Client: The target is the sulfur carrier protein ThiS from Natronospirillum.

Target sequence: MSTARQTHTEQDIIKVSVQGARHRLPAGQTLSDALTELGLIGTGSQSGGVALAVNQEVVPASEWPQRTLVDGDQIQLFQAIAGG

Starting nanobody, numbered sequentially along the chain: DVQLVESGGGLVQPGGSLRLSCAASGRPVSSLAMGWFRQAPGKAREFVVAIDRNGSTADAVSLEGRFTISRDNAKNTVYLQINSLRPEDTAVYYCASSLSGLQISVIPASYVDYWGQGTLVTVSS

A model of the two together, with the target as the first chain:
């Protein structure tokens, strides 16, 4: 049941962390939208797969287009060269 | 062919504030993803703040919002404002830039294209 389509309230921007860095994103974005916006998918090929967890729970790539982000979500990416 | 020169480091007291500058040359800062990292003695270089080409910013959650990045395109300079300084903030602070267009907060430090030489911030105990 959808109750909101367009709002211009304090809830138009959410704060989500990615690899411990806080980002401001539009409310209502999916995980797929956010990854695309940050350039993490859909812009270039990366060797090896990327695994992803939200709030310490693995989210399969097939679910990224349906996983709506909420304020405070913590995203972790797992790649061969994690850490940095 | 980007060159980054940091300035503004020094000795400060706990609870103080400091603004660091990173003057860029070779390319407009508006065309680069820019950011700041720091490296404390004996530790790995860690992400602090970043600003992408669109002006969107990211900051390390562990730093509790005490660090802010800003950009002055006319001066081709980015700034790091550090507030509520703590002894744990003692580090060499590095300006970083990437040509990839990706937000620096989401790439490994090894993927950064250009680093400055660093400016030392010392917070006295």
């Amino acid at each position: 049941m959808s109750t909101a389509r367009q709002t211009h309230t304090e809830q138009d921007i959410i704060k989500v962390s990615v690899q411990g860095a806080r980002h401001r994103l539009p409310a209502g974005q999916t995980l797929s939208d956010a990854l695309t916006e940050l350039g993490l998918i859909g812009t270039g090929s990366q060797s090896g797969g990327v695994a992803l967890a939200v709030n310490q729970e693995v989210v399969p790539a097939s679910e990224w287009p349906q996983r709506t982000l909420v304020d405070g979500d913590q995203i972790q990416l797992f790649q061969a060269i994690a850490g940095g | 062919d980007v060159q980054l020169v940091e300035s503004g480091g020094g000795l400060v007291q706990p609870g103080g504030s400091l603004r660091l500058s990173c003057a860029a040359s070779g390319r407009p800062v508006s065309s680069l993803a820019m950011g700041w990292f720091r490296q404390a003695p004996g530790k790995a270089r860690e992400f602090v703040v970043a600003i992408d080409r669109n002006g969107s910013t990211a900051d390390a959650v562990s730093l509790e919002g005490r660090f802010t990045i800003s950009r002055d395109n006319a001066k081709n300079t980015v700034y790091l404002q550090i507030n509520s300084l703590r002894p744990e903030d003692t580090a060499v602070y590095y300006c970083a830039s990437s040509l990839s267009g990706l937000q620096i907060s989401v790439i490994p430090a090894s993927y950064v294209d250009y680093w400055g030489q660093g400016t030392l911030v010392t917070v006295s105990s």

Consultant: Every structure and effect discussed here is a computed prediction, with no experiment to confirm it.

Client: The first mutant is p.Ser110Ala, in the binder's CDR3, where the serine has no lasting contact with the target. Could it cost the binder some grip?

Consultant: No, the predicted grip stays about as before. The mutant cannot be placed reliably, so its contacts are unknown. The starting design remains the template for further substitutions.

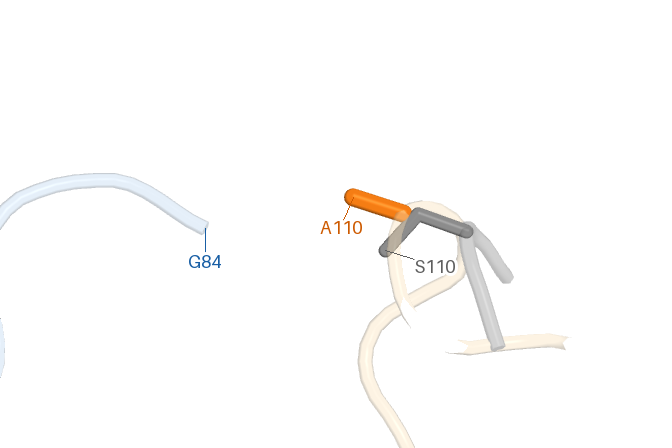
Close-up of p.Ser110Ala with target Gly84, showing the old side chain in gray, the new one in orange and target residues in blue. Only one of the repeated predictions is pictured each time, with dashes for its possible hydrogen bonds; only those that persist from model to model count as bonds in the text.

Client: Binder Asp59, in CDR2, lies against target Arg22, forming a salt bridge and a backbone hydrogen bond. Val106, in CDR3, rests on target Val18 and Leu40. How would you describe the impact of p.Asp59Tyr with p.Val106Leu?

Consultant: Negative, according to the prediction, and no dependable pose emerges. Tyrosine lacks the charge for the salt bridge, and leucine may crowd the valine's site, but their effects cannot be separated.

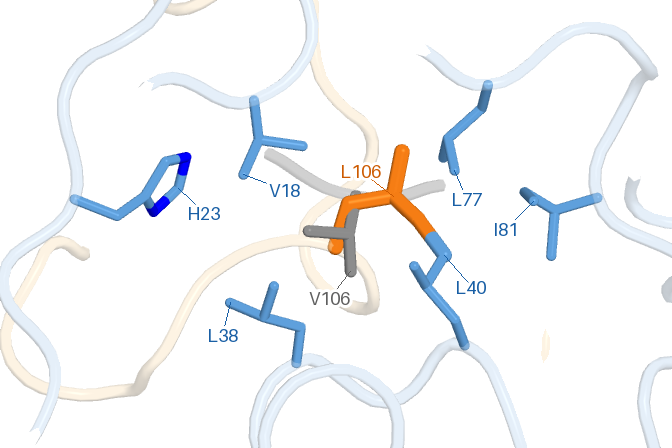
Close-up of p.Val106Leu with target residues including Val18, Leu38 and Leu40.

Client: Leu102, in CDR3, sits against target Gly39. Would p.Leu102Lys give a stronger or weaker binder?

Consultant: Stronger, as modelled, and this becomes the template. Lysine meets the same glycine, so the contacts do not explain the gain. Its positive charge may suit this spot, just past the end of a target helix where backbone carbonyls tend to be exposed.

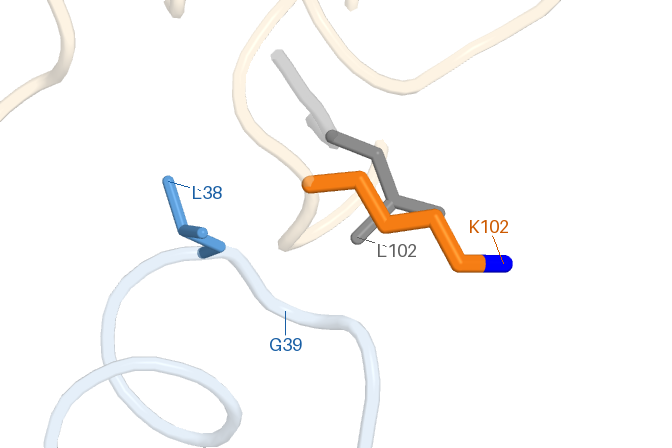
Close-up of p.Leu102Lys with target Leu38 and Gly39.

Client: Neither Asn54 in CDR2 nor Ile104 in CDR3 keeps steady contact with the target. Does the binder attach better after p.Asn54Arg with p.Ile104Ser?

Consultant: Yes, it is predicted to attach far better, and both substitutions enter the template. Arg54 forms a salt bridge with Glu37 on the target helix. Ser104 pairs backbone to backbone with target Leu38, also hydrogen bonds to the backbones of Leu38 and Gly39, and rests against Leu40.

The pose shifts as well. Binder Lys102 gains a hydrogen bond to the backbone of target Thr36 and a contact with Leu38, while binder Gln103 gains a hydrogen bond to target His23 but loses its backbone bond with Leu38. Binder Phe47 leaves target Ala21, and Val106 leaves Leu40. The new polar bonds around the helix end probably outweigh those losses, though neither substitution can take the credit alone.

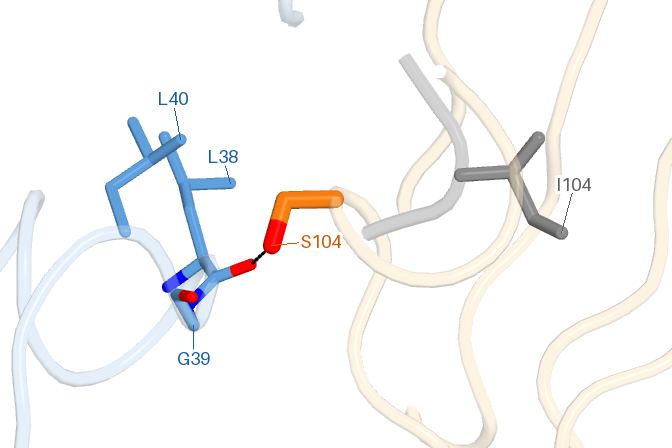
Close-up of p.Ile104Ser with target Leu38, Gly39 and Leu40.

Client: Binder Lys102 now bonds to the backbone of target Thr36 and lies along Leu38 and Gly39. Could p.Lys102Phe weaken the hold?

Consultant: Yes, the computed hold loosens greatly, and the pose becomes uncertain. A phenyl ring cannot donate that hydrogen bond, which suggests that nonpolar bulk is a poor replacement for lysine's charged tip.

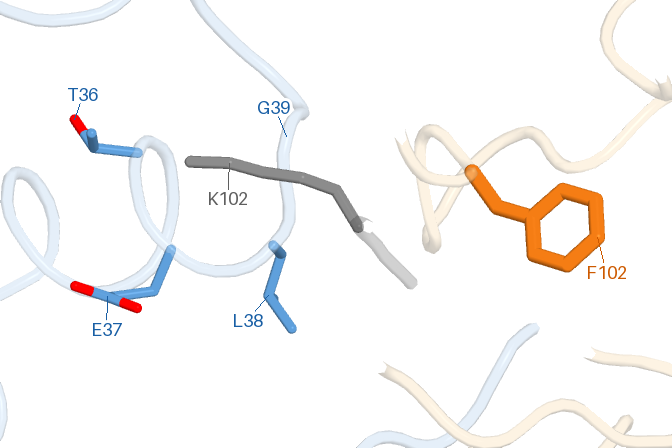
The p.Lys102Phe mutant laid onto the template's pose, with target Thr36 through Gly39.

Client: What impact would p.Asp59Tyr with p.Lys102Asn have? The binder's aspartate pairs with target Arg22, and its lysine reaches Thr36, Leu38 and Gly39.

Consultant: A strongly negative one is predicted, with no trustworthy pose. Tyrosine gives up the salt bridge, and asparagine, though polar, is neutral and may be too short to reach Thr36. Either or both could be responsible.

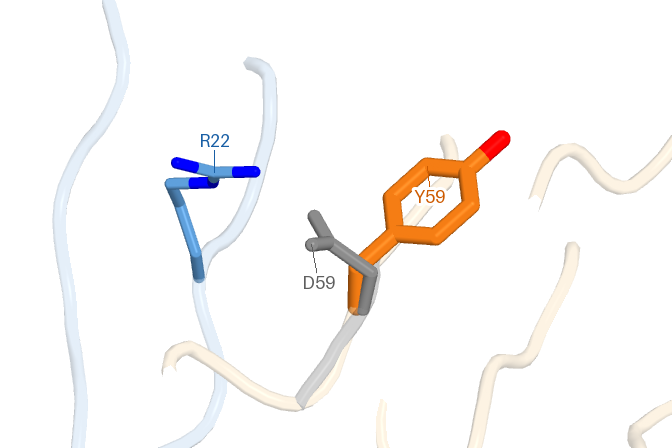
Close-up of p.Asp59Tyr laid onto the template's pose, with target Arg22.

Client: Ala58, in CDR2, nestles against target His23, while binder Ser104 bonds to the backbones of Leu38 and Gly39 and touches Leu40. Is the binder stronger or weaker with p.Ala58Gly and p.Ser104Ala?

Consultant: Much weaker in the prediction, which finds no convincing placement. The pair removes just a methyl group and a hydroxyl. The methyl may brace against His23 and the hydroxyl may anchor CDR3, but their shares of the loss are unknown.

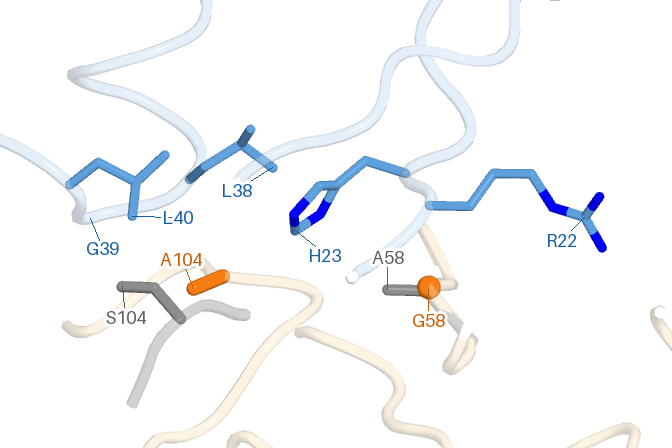
The substitutions p.Ala58Gly and p.Ser104Ala laid onto the template's pose, with target Arg22, His23, Leu38, Gly39 and Leu40.

Client: Gln103, in CDR3, hydrogen bonds to target His23 and presses against both His23 and Leu38. Does p.Gln103Ile improve attachment?

Consultant: No, the modelled attachment is far poorer. Isoleucine touches the same two residues but makes no hydrogen bond, and neighboring binder Lys102 loses target Thr36 and Leu38. The glutamine's amide seems to help position this stretch of the loop.

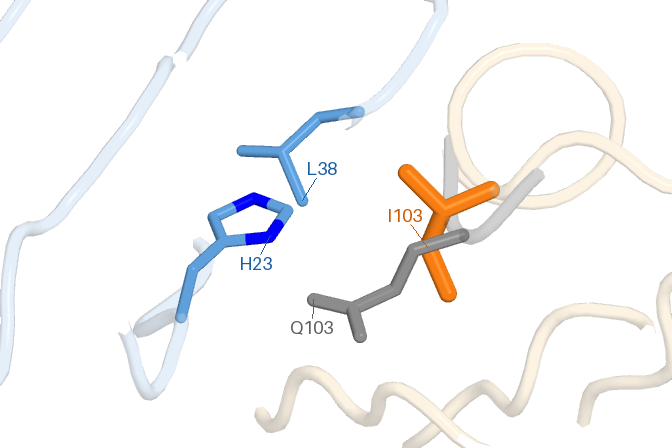
Close-up of p.Gln103Ile with target His23 and Leu38.

Client: Binder Arg54 has its salt bridge to target Glu37, and Ala58 sits against target His23. Could p.Arg54His with p.Ala58Glu cost some grip?

Consultant: Yes, a great deal of predicted grip, and the arrangement is left unresolved. Histidine is shorter than arginine and mostly uncharged, while glutamate brings bulk and charge where a methyl group sat. Both are plausible causes.

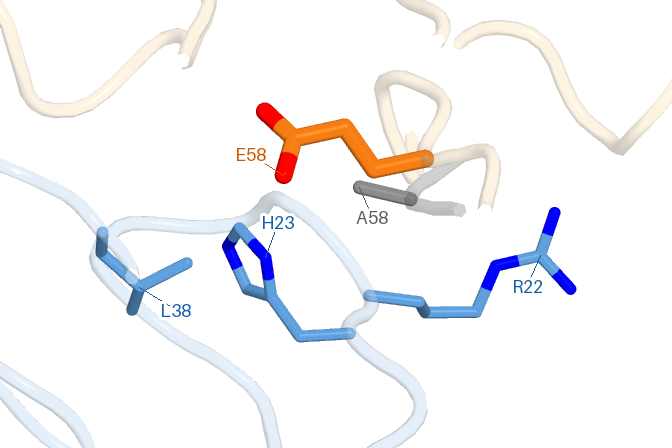
Close-up of p.Ala58Glu with target Arg22, His23 and Leu38.

Client: Back to binder Gln103, with its bond to target His23 and its contact with Leu38. How would you describe the effect of p.Gln103His?

Consultant: Negative, in the computed result. The histidine only grazes target Gly39, Leu40 and Ile41. Binder Lys102 loses Thr36, Leu38 and Gly39, although Phe47 regains target Ala21. Polarity alone appears insufficient, so glutamine's reach and flexibility probably matter too.

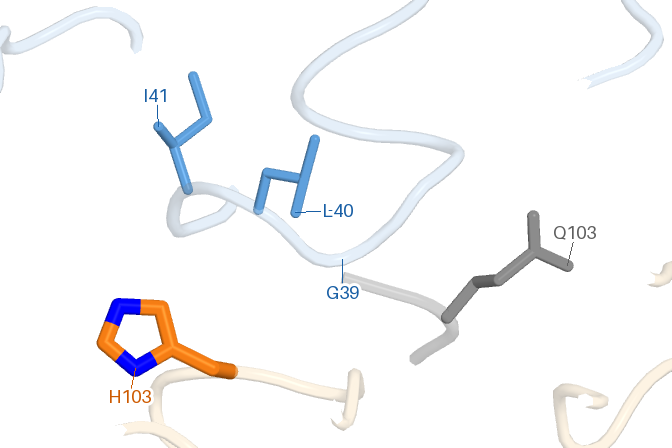
Close-up of p.Gln103His with the template binder laid onto the new pose, showing target Gly39, Leu40 and Ile41.

Client: Thr57, in CDR2, pairs backbone to backbone with Arg24 on a target strand. Would you call the binder stronger or weaker after p.Thr57Trp?

Consultant: Far weaker, by prediction. Tryptophan leans on Arg24 and still hydrogen bonds to it through its own backbone, but the pairing of the two backbones is gone. Threonine favors strand geometry, and the large ring may disturb that alignment.

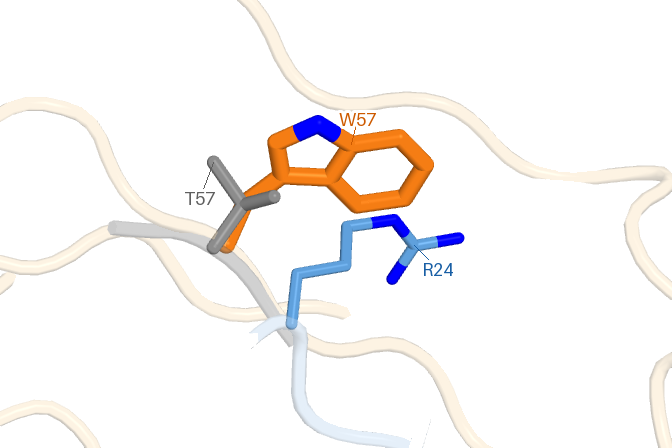
Close-up of p.Thr57Trp with target Arg24.

Client: Ser56, in CDR2, just brushes target Arg24, and binder Ser104 bonds to Leu38 and Gly39 beside Leu40. Does the binder attach better with p.Ser56Ala and p.Ser104Gln?

Consultant: No, it is expected to attach less well. Ala56 has no lasting contact, Gln104 merely skims target Leu38 and Gly39, and binder Gln103 slips off Leu38. The lost hydrogen bonds suggest that glutamine is too long for position 104, though the alanine may contribute.

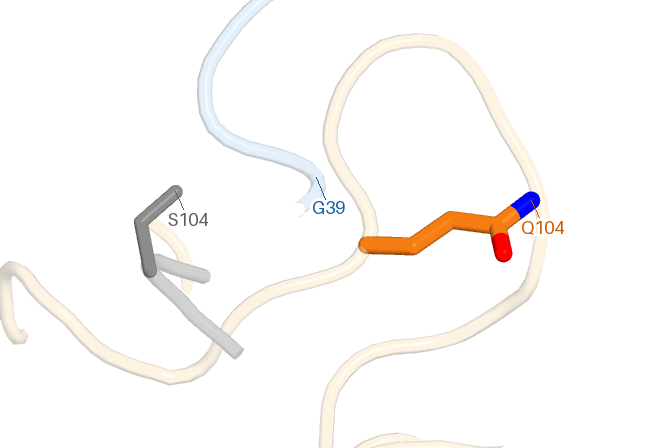
Close-up of p.Ser104Gln with the template binder laid onto the new pose, showing target Gly39.

Client: Could p.Ala58Pro, at the binder alanine touching target His23, loosen the grip?

Consultant: Yes, the predicted grip loosens sharply, and no pose is credible. Position 58 lies between two binder residues that pair with the target's backbone. Proline restricts backbone shape and has no amide hydrogen, so it probably distorts that segment.

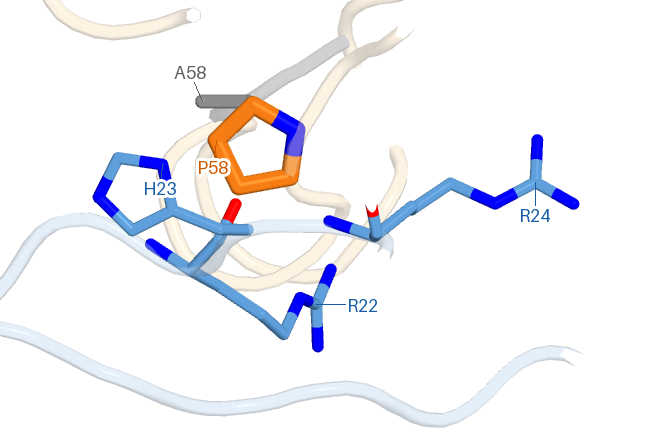
The p.Ala58Pro mutant laid onto the template's pose, with target Arg22, His23 and Arg24.

Client: What is the impact of p.Asp59Val with p.Ser104Glu? These replace the binder's partner for target Arg22 and its serine at Leu38, Gly39 and Leu40.

Consultant: Very negative, as computed, with no reliable placement. Valine cannot make a salt bridge, and glutamate would put a negative charge near the backbone carbonyls of the target's helix end. The pairing hides how much each matters.

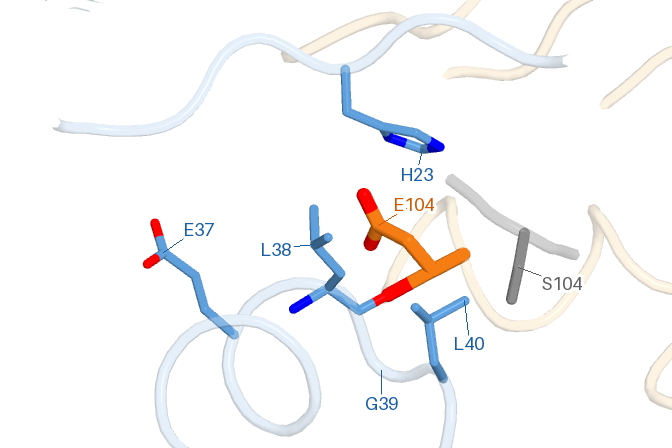
Close-up of p.Ser104Glu with target His23 and Glu37 through Leu40.

Client: Consider p.Asp59Asn alone, again where the binder forms a salt bridge and backbone bond with target Arg22. Stronger or weaker?

Consultant: Much weaker in the model, and the pose is in doubt. Asparagine keeps nearly the same shape while dropping the charge, making this the clearest sign that the salt bridge matters. It also fits the losses in the mutants carrying tyrosine or valine here.

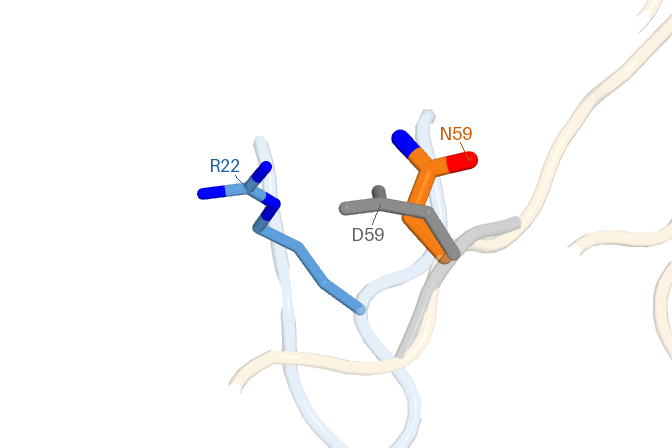
The p.Asp59Asn mutant laid onto the template's pose, with target Arg22.

Client: Ile107, in CDR3, rests against target Ala21. Is attachment better after p.Ile107Phe?

Consultant: No, it is predicted to be far worse. The ring meets target Leu40 and Leu77 instead, and binder Phe47 picks up Ala21. However, binder Thr57 loses its backbone pairing with Arg24, and Gln103 loses Leu38. The larger side chain may find its new nonpolar contacts by pushing the binder out of alignment.

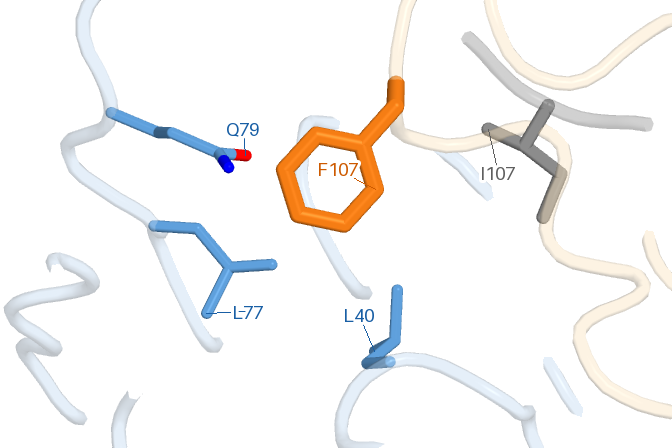
Close-up of p.Ile107Phe with the template binder laid onto the new pose, showing target Leu40, Leu77 and Gln79.

Client: Could p.Gln103Phe cost any grip, at the binder glutamine that bonds to target His23 and lies against Leu38?

Consultant: Yes, the modelled grip is much looser. Like isoleucine, phenylalanine touches both residues without the hydrogen bond, and binder Lys102 again loses Thr36 and Leu38. Binder Thr57 also loses its backbone pairing with Arg24. Filling this space is apparently not enough.

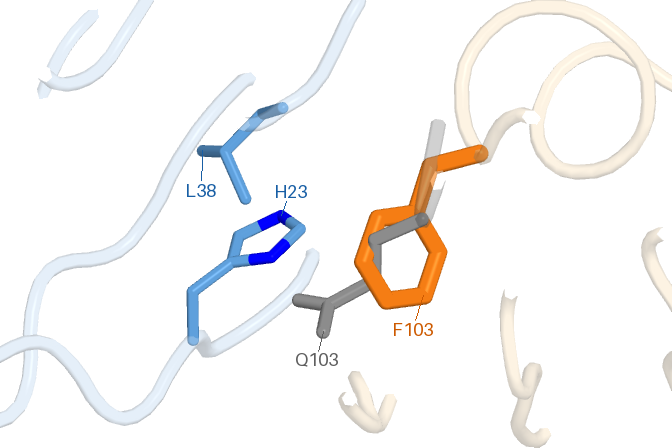
Close-up of p.Gln103Phe with target His23 and Leu38.

Client: Binder Ser56 has only its glancing contact with target Arg24. How would you describe the impact of p.Ser56Leu?

Consultant: Positive, according to the prediction, and it joins the template. Leucine settles against target Pro26, and binder Gln103 gains a hydrogen bond to the backbone of Arg24. Binder Ser104 gives up its bond to Gly39, and Ile107 leaves Ala21. The likely benefit is that leucine covers a nonpolar proline ring that serine could not reach.

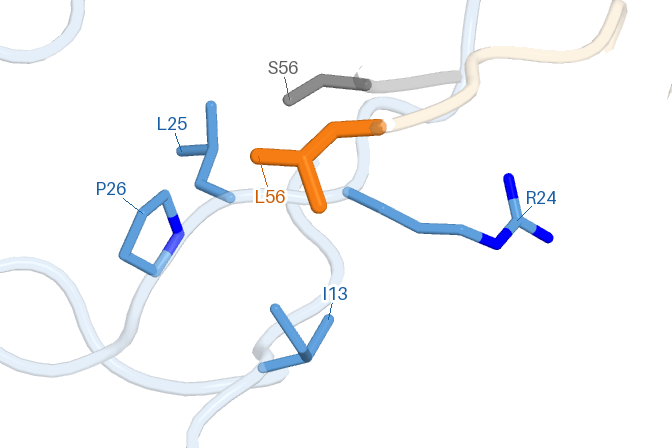
Close-up of p.Ser56Leu with target Ile13, Arg24, Leu25 and Pro26.

Client: Which design comes out best overall?

Consultant: The one carrying p.Asn54Arg, p.Ser56Leu, p.Leu102Lys and p.Ile104Ser. It is predicted to bind far better than the starting nanobody, with moderate confidence in the modelled interface.

Final sequence: DVQLVESGGGLVQPGGSLRLSCAASGRPVSSLAMGWFRQAPGKAREFVVAIDRRGLTADAVSLEGRFTISRDNAKNTVYLQINSLRPEDTAVYYCASSLSGKQSSVIPASYVDYWGQGTLVTVSS

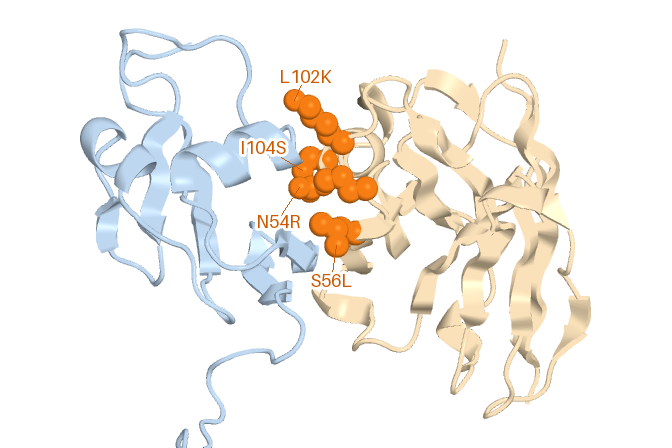
The whole final complex, with the target in pale blue, the binder in pale orange and the side chains that differ from the start as orange spheres.

Client: What does this target want from a binder?

Consultant: The predictions favor holding two sites together. Along the target's strand, binder Thr57, Asp59 and framework Val61 pair their backbones with Arg24, Arg22 and Gly20. Position 59 calls for a negative charge, and in the final design its aspartate forms salt bridges with both arginines. Position 58 does best with alanine against His23, and position 56 benefits from a nonpolar side chain that reaches Pro26.

Around the target's helix end, the predictions favor long, positively charged side chains: binder Arg54 for Glu37 and Lys102 for the backbone of Thr36. They also favor glutamine at 103, bonding to His23 while touching Leu38, and a small hydroxyl-bearing residue at 104 for the backbone of Leu38. The evidence for 54 and 104 comes only from paired substitutions.

They argue against neutralizing Asp59, placing proline at 58, replacing Gln103 with isoleucine or a ring, and adding aromatic bulk at 57, 102 or 107. In these models, nonpolar contact helps where the strand pairing and the main polar bonds survive it.